Q: The target is a DUF5615 domain-containing protein: MRLKFFIDAHLPQSLVSFFSEHDVVHSSELSEGNLTSDKTINALSIAELRIVITKDSDFYYSYLAVKEPYKLVLVKLGNMRLKDLKKYFEQNAPQIITLMQESSFIILEPEKIRILE

The starting binder is a nanobody, numbered sequentially along its chain: EVQLVESGGGVVQPGGSLRLSCAASGFTSGIKVEEWVRQAPGKGPEWVSSILIRSLTPLYADSVKGRFTISRDNSKNTLYLQMNSLRPEDTALYYCARGDGVILPGGGYSYDYSSQGTLVTVSS

Computed backbone of the complex, before any changes:
């Protein structure tokens, strides 16, 4: 199934290419760019059924409390160099896509993808 | 404590088939995934396949796609791996594991809760 993703400003725009078979938006493409508020991101996510990919743990807490955003991919890879981050997504985007067909909240860790919902 | 007991290993010729079983005891709040991991002689652990417990959706390593089938019988709390078209490269100790997520290629982490594994030898 074709999915919709939103990649948060704290992640590089180059990650878009690893989800190219799907509908992907990076925050830099929005009129407010990297100043786009969490409230705006959550509203966009729910209105368009977009899975939010972010490093920001504030989305973790809002998801647990009120189920916003629509779906969440929380990136917990620590201080990873850009080339290693790209390699992670190159290798694992197919699994992320498969999991998000039926899961609502996953956490990306260096050696495991955790499934919360 | 969770106990996992593997069985079904053995010696088989190339092109042959084996079915591995992993019986689990105990109930498992928070367990989302069951998996097979293998370790060939002189190598690190290699993720083989996972199944999402709720949906029974399978995931496979590229090296086994089309040849191996993971399944689960929820009434018996038993995980299976049907291995067809076996190759000498599939020779390994096979472990089952349970957890809250999918182990990534190169990860090799979740085997701590398998008992001893079951040996699969593919040789003429």
């Amino acid at each position: 199934m074709r999915l919709k993703f939103f990649i948060d400003a704290h992640l590089p725009q180059s990650l878009v290419s690893f989800f190219s078979e799907h509908d992907v938006v990076h925050s830099s493409e929005l009129s407010e760019g990297n100043l786009t508020s969490d409230k705006t991101i959550n509203a966009l996510s729910i209105a368009e059924l977009r899975i939010v990919i972010t490093k920001d743990s504030d989305f973790y807490y809002s998801y647990l409390a009120v189920k916003e955003p629509y779906k969440l991919v929380l990136v917990k890879l620590g201080n990873m160099r850009l080339k290693d981050l790209k390699k992670y997504f190159e290798q694992n985007a197919p699994q992320i896509i498969t999991l998000m067909q039926e899961s609502s909240f996953i956490i990306l860790e260096p050696e495991k993808i955790r499934i919360l919902e | 404590e969770v106990q996992l007991v593997e069985s079904g290993g053995g010696v088989v010729q190339p092109g042959g088939s084996l079915r591995l079983s992993c019986a689990a005891s105990g109930f498992t709040s928070g367990i989302k995934v069951e998996e097979w991991v293998r370790q060939a002689p002189g190598k690190g652990p290699e993720w083989v396949s996972s199944i999402l417990i709720r949906s029974l959706t399978p995931l496979y390593a590229d090296s086994v796609k089309g040849r191996f089938t993971i399944s689960r019988d929820n009434s018996k709390n038993t995980l299976y791996l049907q291995m067809n078209s076996l190759r000498p490269e599939d020779t390994a100790l096979y472990y089952c594991a349970r957890g809250d997520g999918v182990i990534l290629p190169g990860g090799g982490y979740s085997y701590d809760y398998s008992s001893q594994g079951t040996l699969v030898t593919v040789s003429s």

Where do they meet?

A: The site spans the target's helical residues from Tyr88 to Glu102 and its mostly strand segment from Glu109 to Glu117. Binder Asp100, Val102 and Leu104 pair backbone to backbone with target Ile115, Ile113 and Glu111, respectively. CDR2 lies against the helical part, while CDR1 reaches the strand. These structures and binding effects, however plausible, are predictions rather than measurements.

Q: Evaluate L104V: better binder, worse binder, or equivalent?

A: A better binder, by prediction. Valine keeps leucine's backbone hydrogen bond to target Glu111 and its packing against Tyr88, Glu111, Lys112 and Ile113, giving up Asn92. No contact is added, but a compact, beta-branched residue may suit this strand-like pairing. L104V enters the parent sequence, the best design so far, on which each round builds.

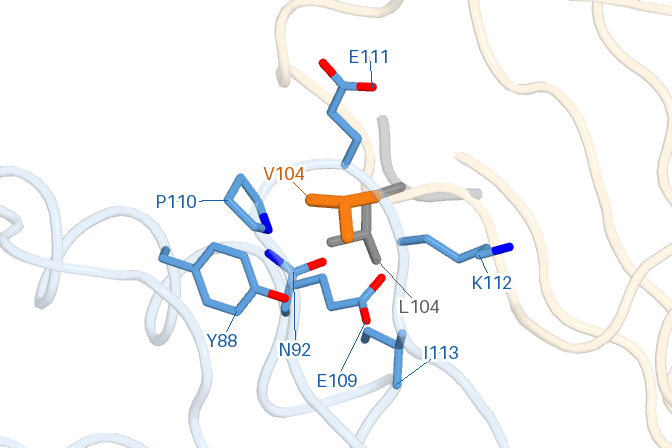
L104V near target Tyr88, Asn92 and Glu111, with the old side chain gray, the new one orange and target residues blue. Each close-up shows one of several predicted models, with close polar atoms joined by dashes; the description keeps to bonds found in a majority of the models.

Q: Does the Y109G variant lose affinity for the target?

A: No, predicted affinity is preserved. Tyrosine and glycine both just graze target Glu111, so the ring seems dispensable. Binder Val104 picks up target Pro110, but the parent sequence stays.

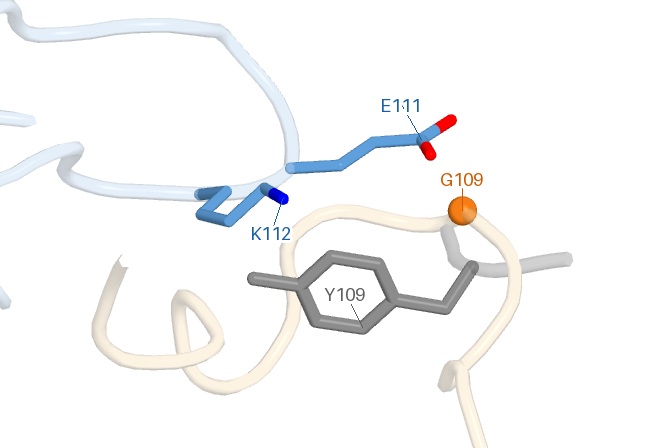
Y109G near target Glu111 and Lys112.

Q: Tighter or looser binding after I103R with S110D?

A: Neither, really, as modelled. Binder Ile103 has only faint contacts, and arginine there brings a like charge near target Lys112. Binder Asp110 loses serine's light touch on target Glu111, while binder Gly108 gains a backbone hydrogen bond to that glutamate. These effects may cancel, and neither replacement is kept.

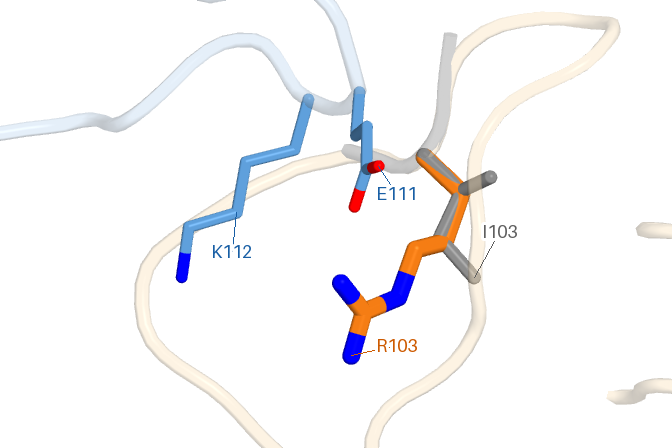
I103R near target Glu111 and Lys112.

Q: Is L52I with G101A better, worse, or equivalent?

A: Far worse, in the prediction. In the parent sequence, CDR2's Leu52 rests against target Leu99 and Glu102, and binder Gly101 skims the target strand between two paired residues. The variant has no reliable placement. Branching at 52 or an added methyl at 101 could spoil the fit, but this round cannot separate them.

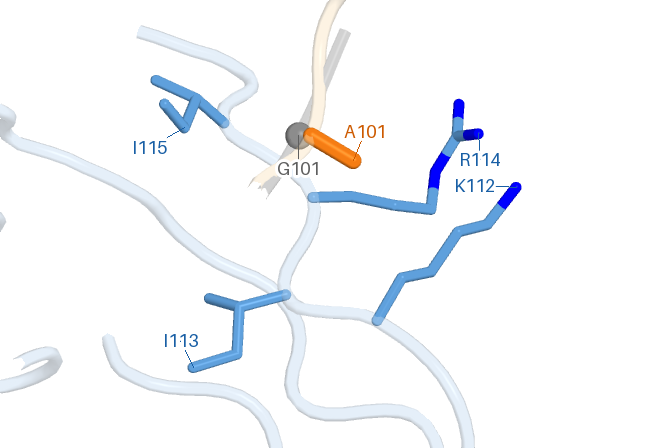
G101A beside target Lys112 through Ile115.

Q: Does L59Y with V104M cost affinity?

A: Yes, predicted affinity falls sharply. CDR2's Leu59 normally lies against target Gln95 and Thr98, and binder Val104 between target Tyr88 and the strand. Either larger side chain might crowd its site, though no trustworthy bound structure emerges to show it.

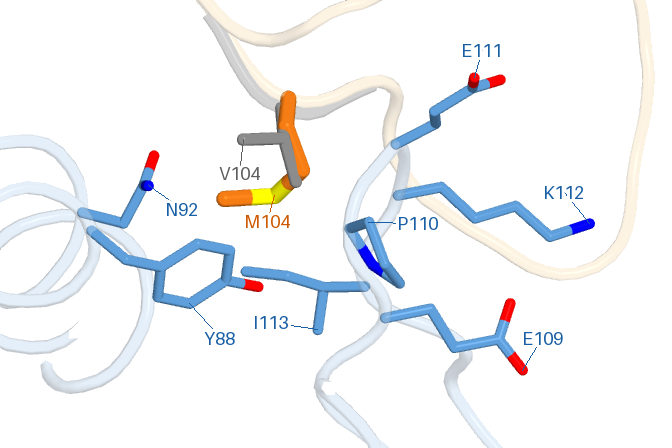
V104M near target Tyr88, Asn92 and Ile113.

Q: Tighter or looser after D100K with S110G?

A: Much looser, as computed, with no dependable binding arrangement. Binder Asp100 forms a salt bridge with target Lys112 and lies against Arg114, so lysine would put a positive charge beside two others. Binder Ser110 only brushes target Glu111, but the two replacements are judged together here, and both are dropped.

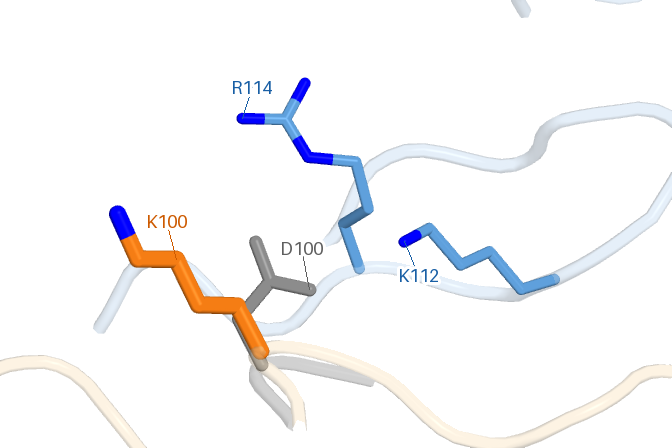
D100K near target Lys112 and Arg114.

Q: Evaluate S110G alone: better, worse, or equivalent?

A: Equivalent, by prediction. Glycine brushes target Glu111 just as serine does. That points to the D100K charge reversal as the likely cause of the previous loss. The parent sequence is unchanged.

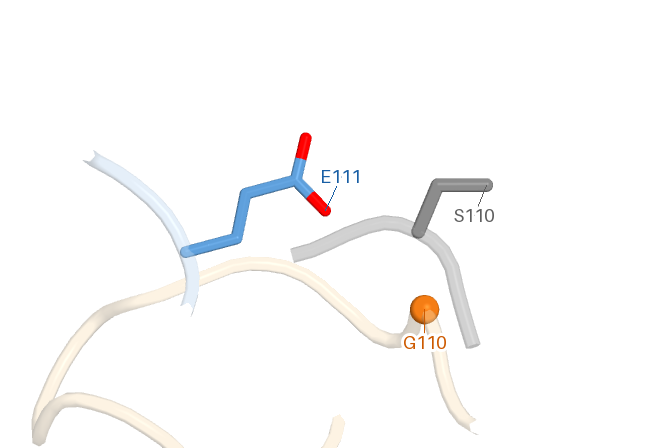
S110G near target Glu111, with the old binder laid onto the new pose.

Q: Does Y109R lose affinity?

A: No, affinity is expected to hold about level. Tyrosine's faint contact with target Glu111 goes, and arginine finds no steady partner despite its complementary charge. It is not kept.

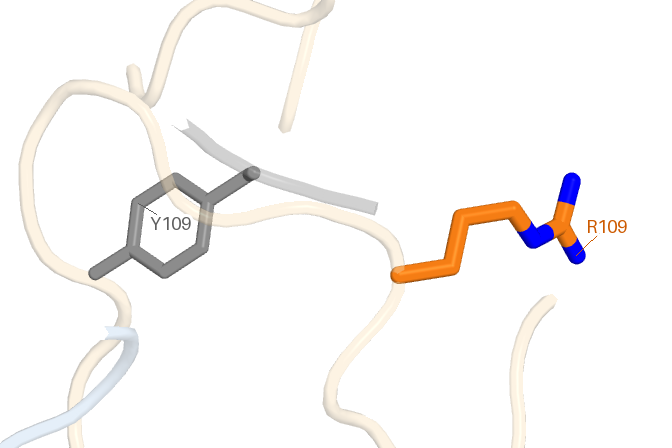
Y109R, with the old binder laid onto the new pose and no target residue near enough to draw.

Q: Tighter or looser after I103S?

A: Tighter, the prediction says. Isoleucine grazes target Gln95, Glu111 and Lys112, whereas serine grazes only Glu111. Meanwhile, binder Asp100 gains a salt bridge with target Arg114. Shedding a little-used hydrophobic side chain may let this stretch settle better. I103S joins the parent sequence.

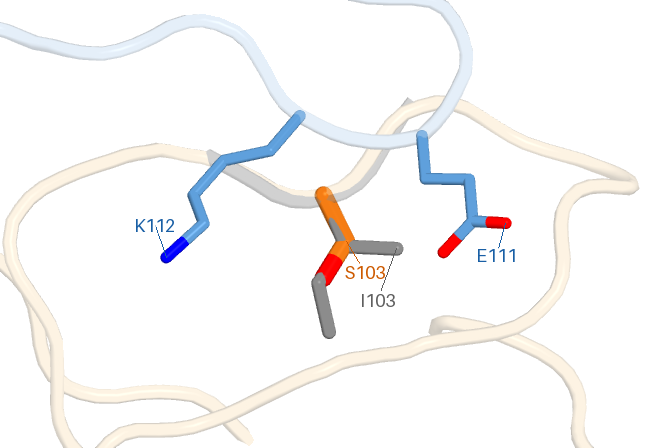
I103S near target Glu111 and Lys112.

Q: Does Y109K with S110G make a better, worse, or equivalent binder?

A: A better one, as modelled, and both are carried forward. The contacts don't explain it: before and after, binder position 109 lightly touches target Glu111, and position 110 target Glu111 and Lys112. S110G was neutral in an earlier parent sequence, but Y109K is not isolated, so the gain belongs to the pair.

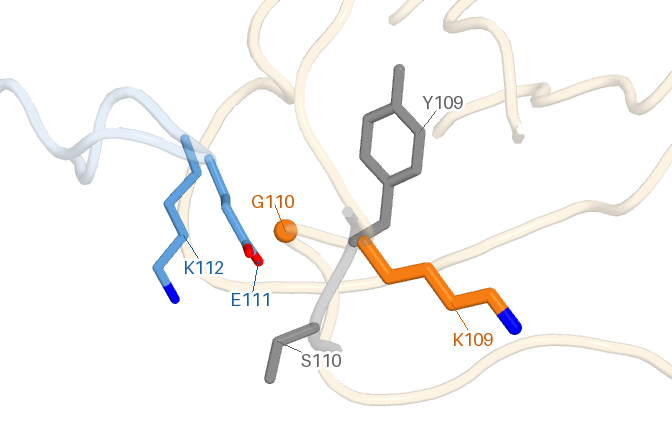
Y109K and S110G near target Glu111 and Lys112.

Q: Does the V104W and K109N variant lose affinity?

A: Yes, a large loss is predicted. Binder Val104 now packs against target Tyr88, Asn92, Glu111 and Lys112. Tryptophan meets only Gln91 and Asn92, and the backbone bond to Glu111 disappears. Binder position 109 keeps its faint contact, so tryptophan's bulk is the likelier cause, though not an isolated one.

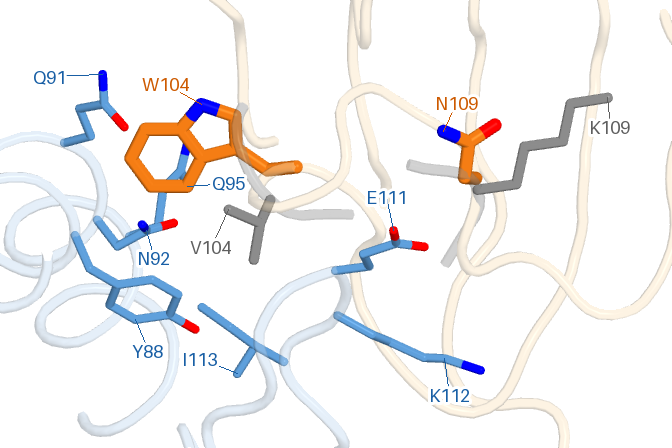
V104W and K109N with target Tyr88, Gln91, Asn92 and Glu111.

Q: Tighter or looser after L59R?

A: Far looser, by prediction. Arginine hydrogen-bonds to target Gln95 but abandons leucine's packing against Thr98. Binder Thr57 loses its hydrogen bond to target Glu102, and binder Val102 trades target Leu99 for Gln95 and Ile113. The long, charged side chain seems to win its bond at the expense of the surrounding fit.

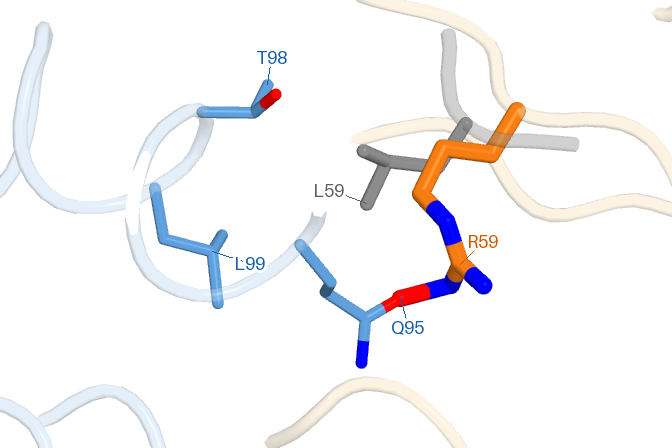
L59R near target Gln95, Thr98 and Leu99.

Q: Evaluate V104F: better, worse, or equivalent?

A: A worse binder, as computed. Phenylalanine lies against target Asn92 and Gln95, losing valine's backbone bond to Glu111. Binder Pro105 gains target Tyr88 and Asn92, and binder Val102 gains target Ile113, apparently without making up the loss. As with tryptophan, a ring seems to pull this position out of its pairing.

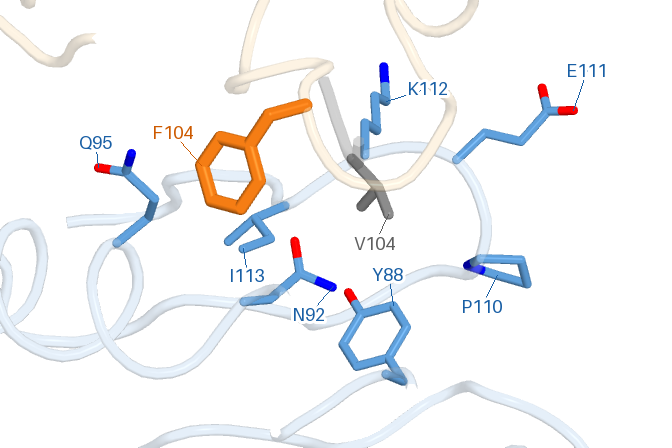
V104F near target Tyr88, Asn92, Gln95 and Glu111.

Q: Is affinity lost with K32I and D112W?

A: Yes, predicted affinity drops. CDR1's Lys32 hydrogen-bonds to the backbone of target Ile115 and Leu116. Isoleucine still packs against Ile115, but its side chain cannot donate those bonds. Binder Asp112 scarcely reaches target Lys112, and tryptophan there makes no lasting contact. The missing bonds are a plausible cause, though either replacement could contribute.

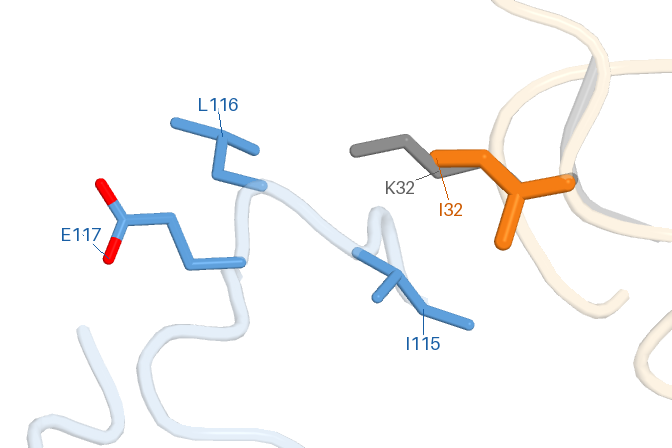
K32I near target Ile115, Leu116 and Glu117.

Q: Tighter or looser after G107T?

A: Neither, really, in the prediction. Glycine grazes target Pro110, while threonine packs against target Glu111 and hydrogen-bonds to its backbone. Losing glycine's backbone freedom may offset those gains. The parent sequence stays.

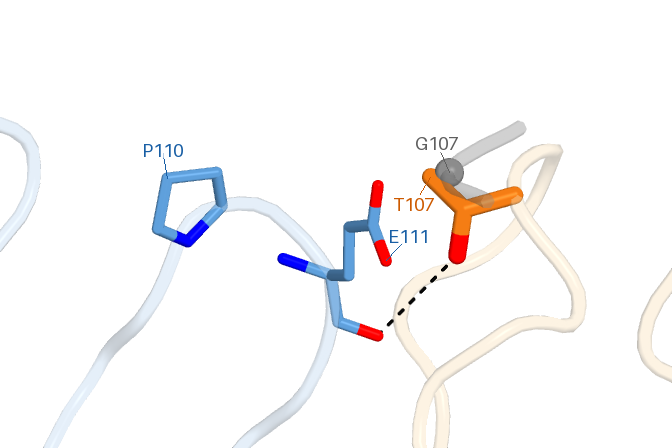
G107T near target Pro110 and Glu111.

Q: Which design is best overall?

A: The one carrying I103S, L104V, Y109K and S110G, which has a confidently modelled interface and is predicted to bind far better than the start: EVQLVESGGGVVQPGGSLRLSCAASGFTSGIKVEEWVRQAPGKGPEWVSSILIRSLTPLYADSVKGRFTISRDNSKNTLYLQMNSLRPEDTALYYCARGDGVSVPGGGKGYDYSSQGTLVTVSS

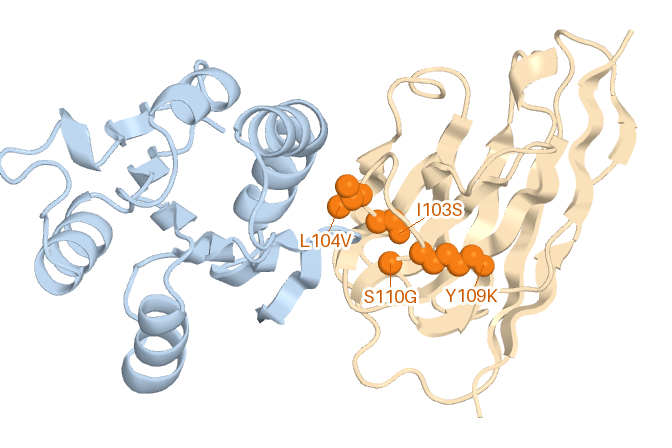
The final complex, with the target pale blue, the binder pale orange and side chains that differ from the start as orange spheres.

Q: What does this target want from a binder?

A: The predictions favor backbone pairing through binder positions 100, 102 and 104. They favor aspartate at 100 facing target Lys112 and Arg114, valine at 102 against target Leu99, and compact valine at 104 beside target Tyr88. Binder Lys32 adds hydrogen bonds to the strand's backbone. On the helical side, hydrophobic binder Trp47, Leu52 and Leu59 supply packing, while the hydroxyl-bearing Ser55 and Thr57 bond to target Glu102.

At the binder's lightly touching positions, the predictions favor small, polar Ser103 and the pairing of Lys109 with Gly110. They disfavor aromatic bulk at 104, arginine at 59 and, most likely, positive charge at 100. Replacing Lys32, Leu52 or Gly101 also looks risky, though that evidence comes only from paired replacements. Overall, they reward preserving the backbone pairing and helix packing more than adding contacts.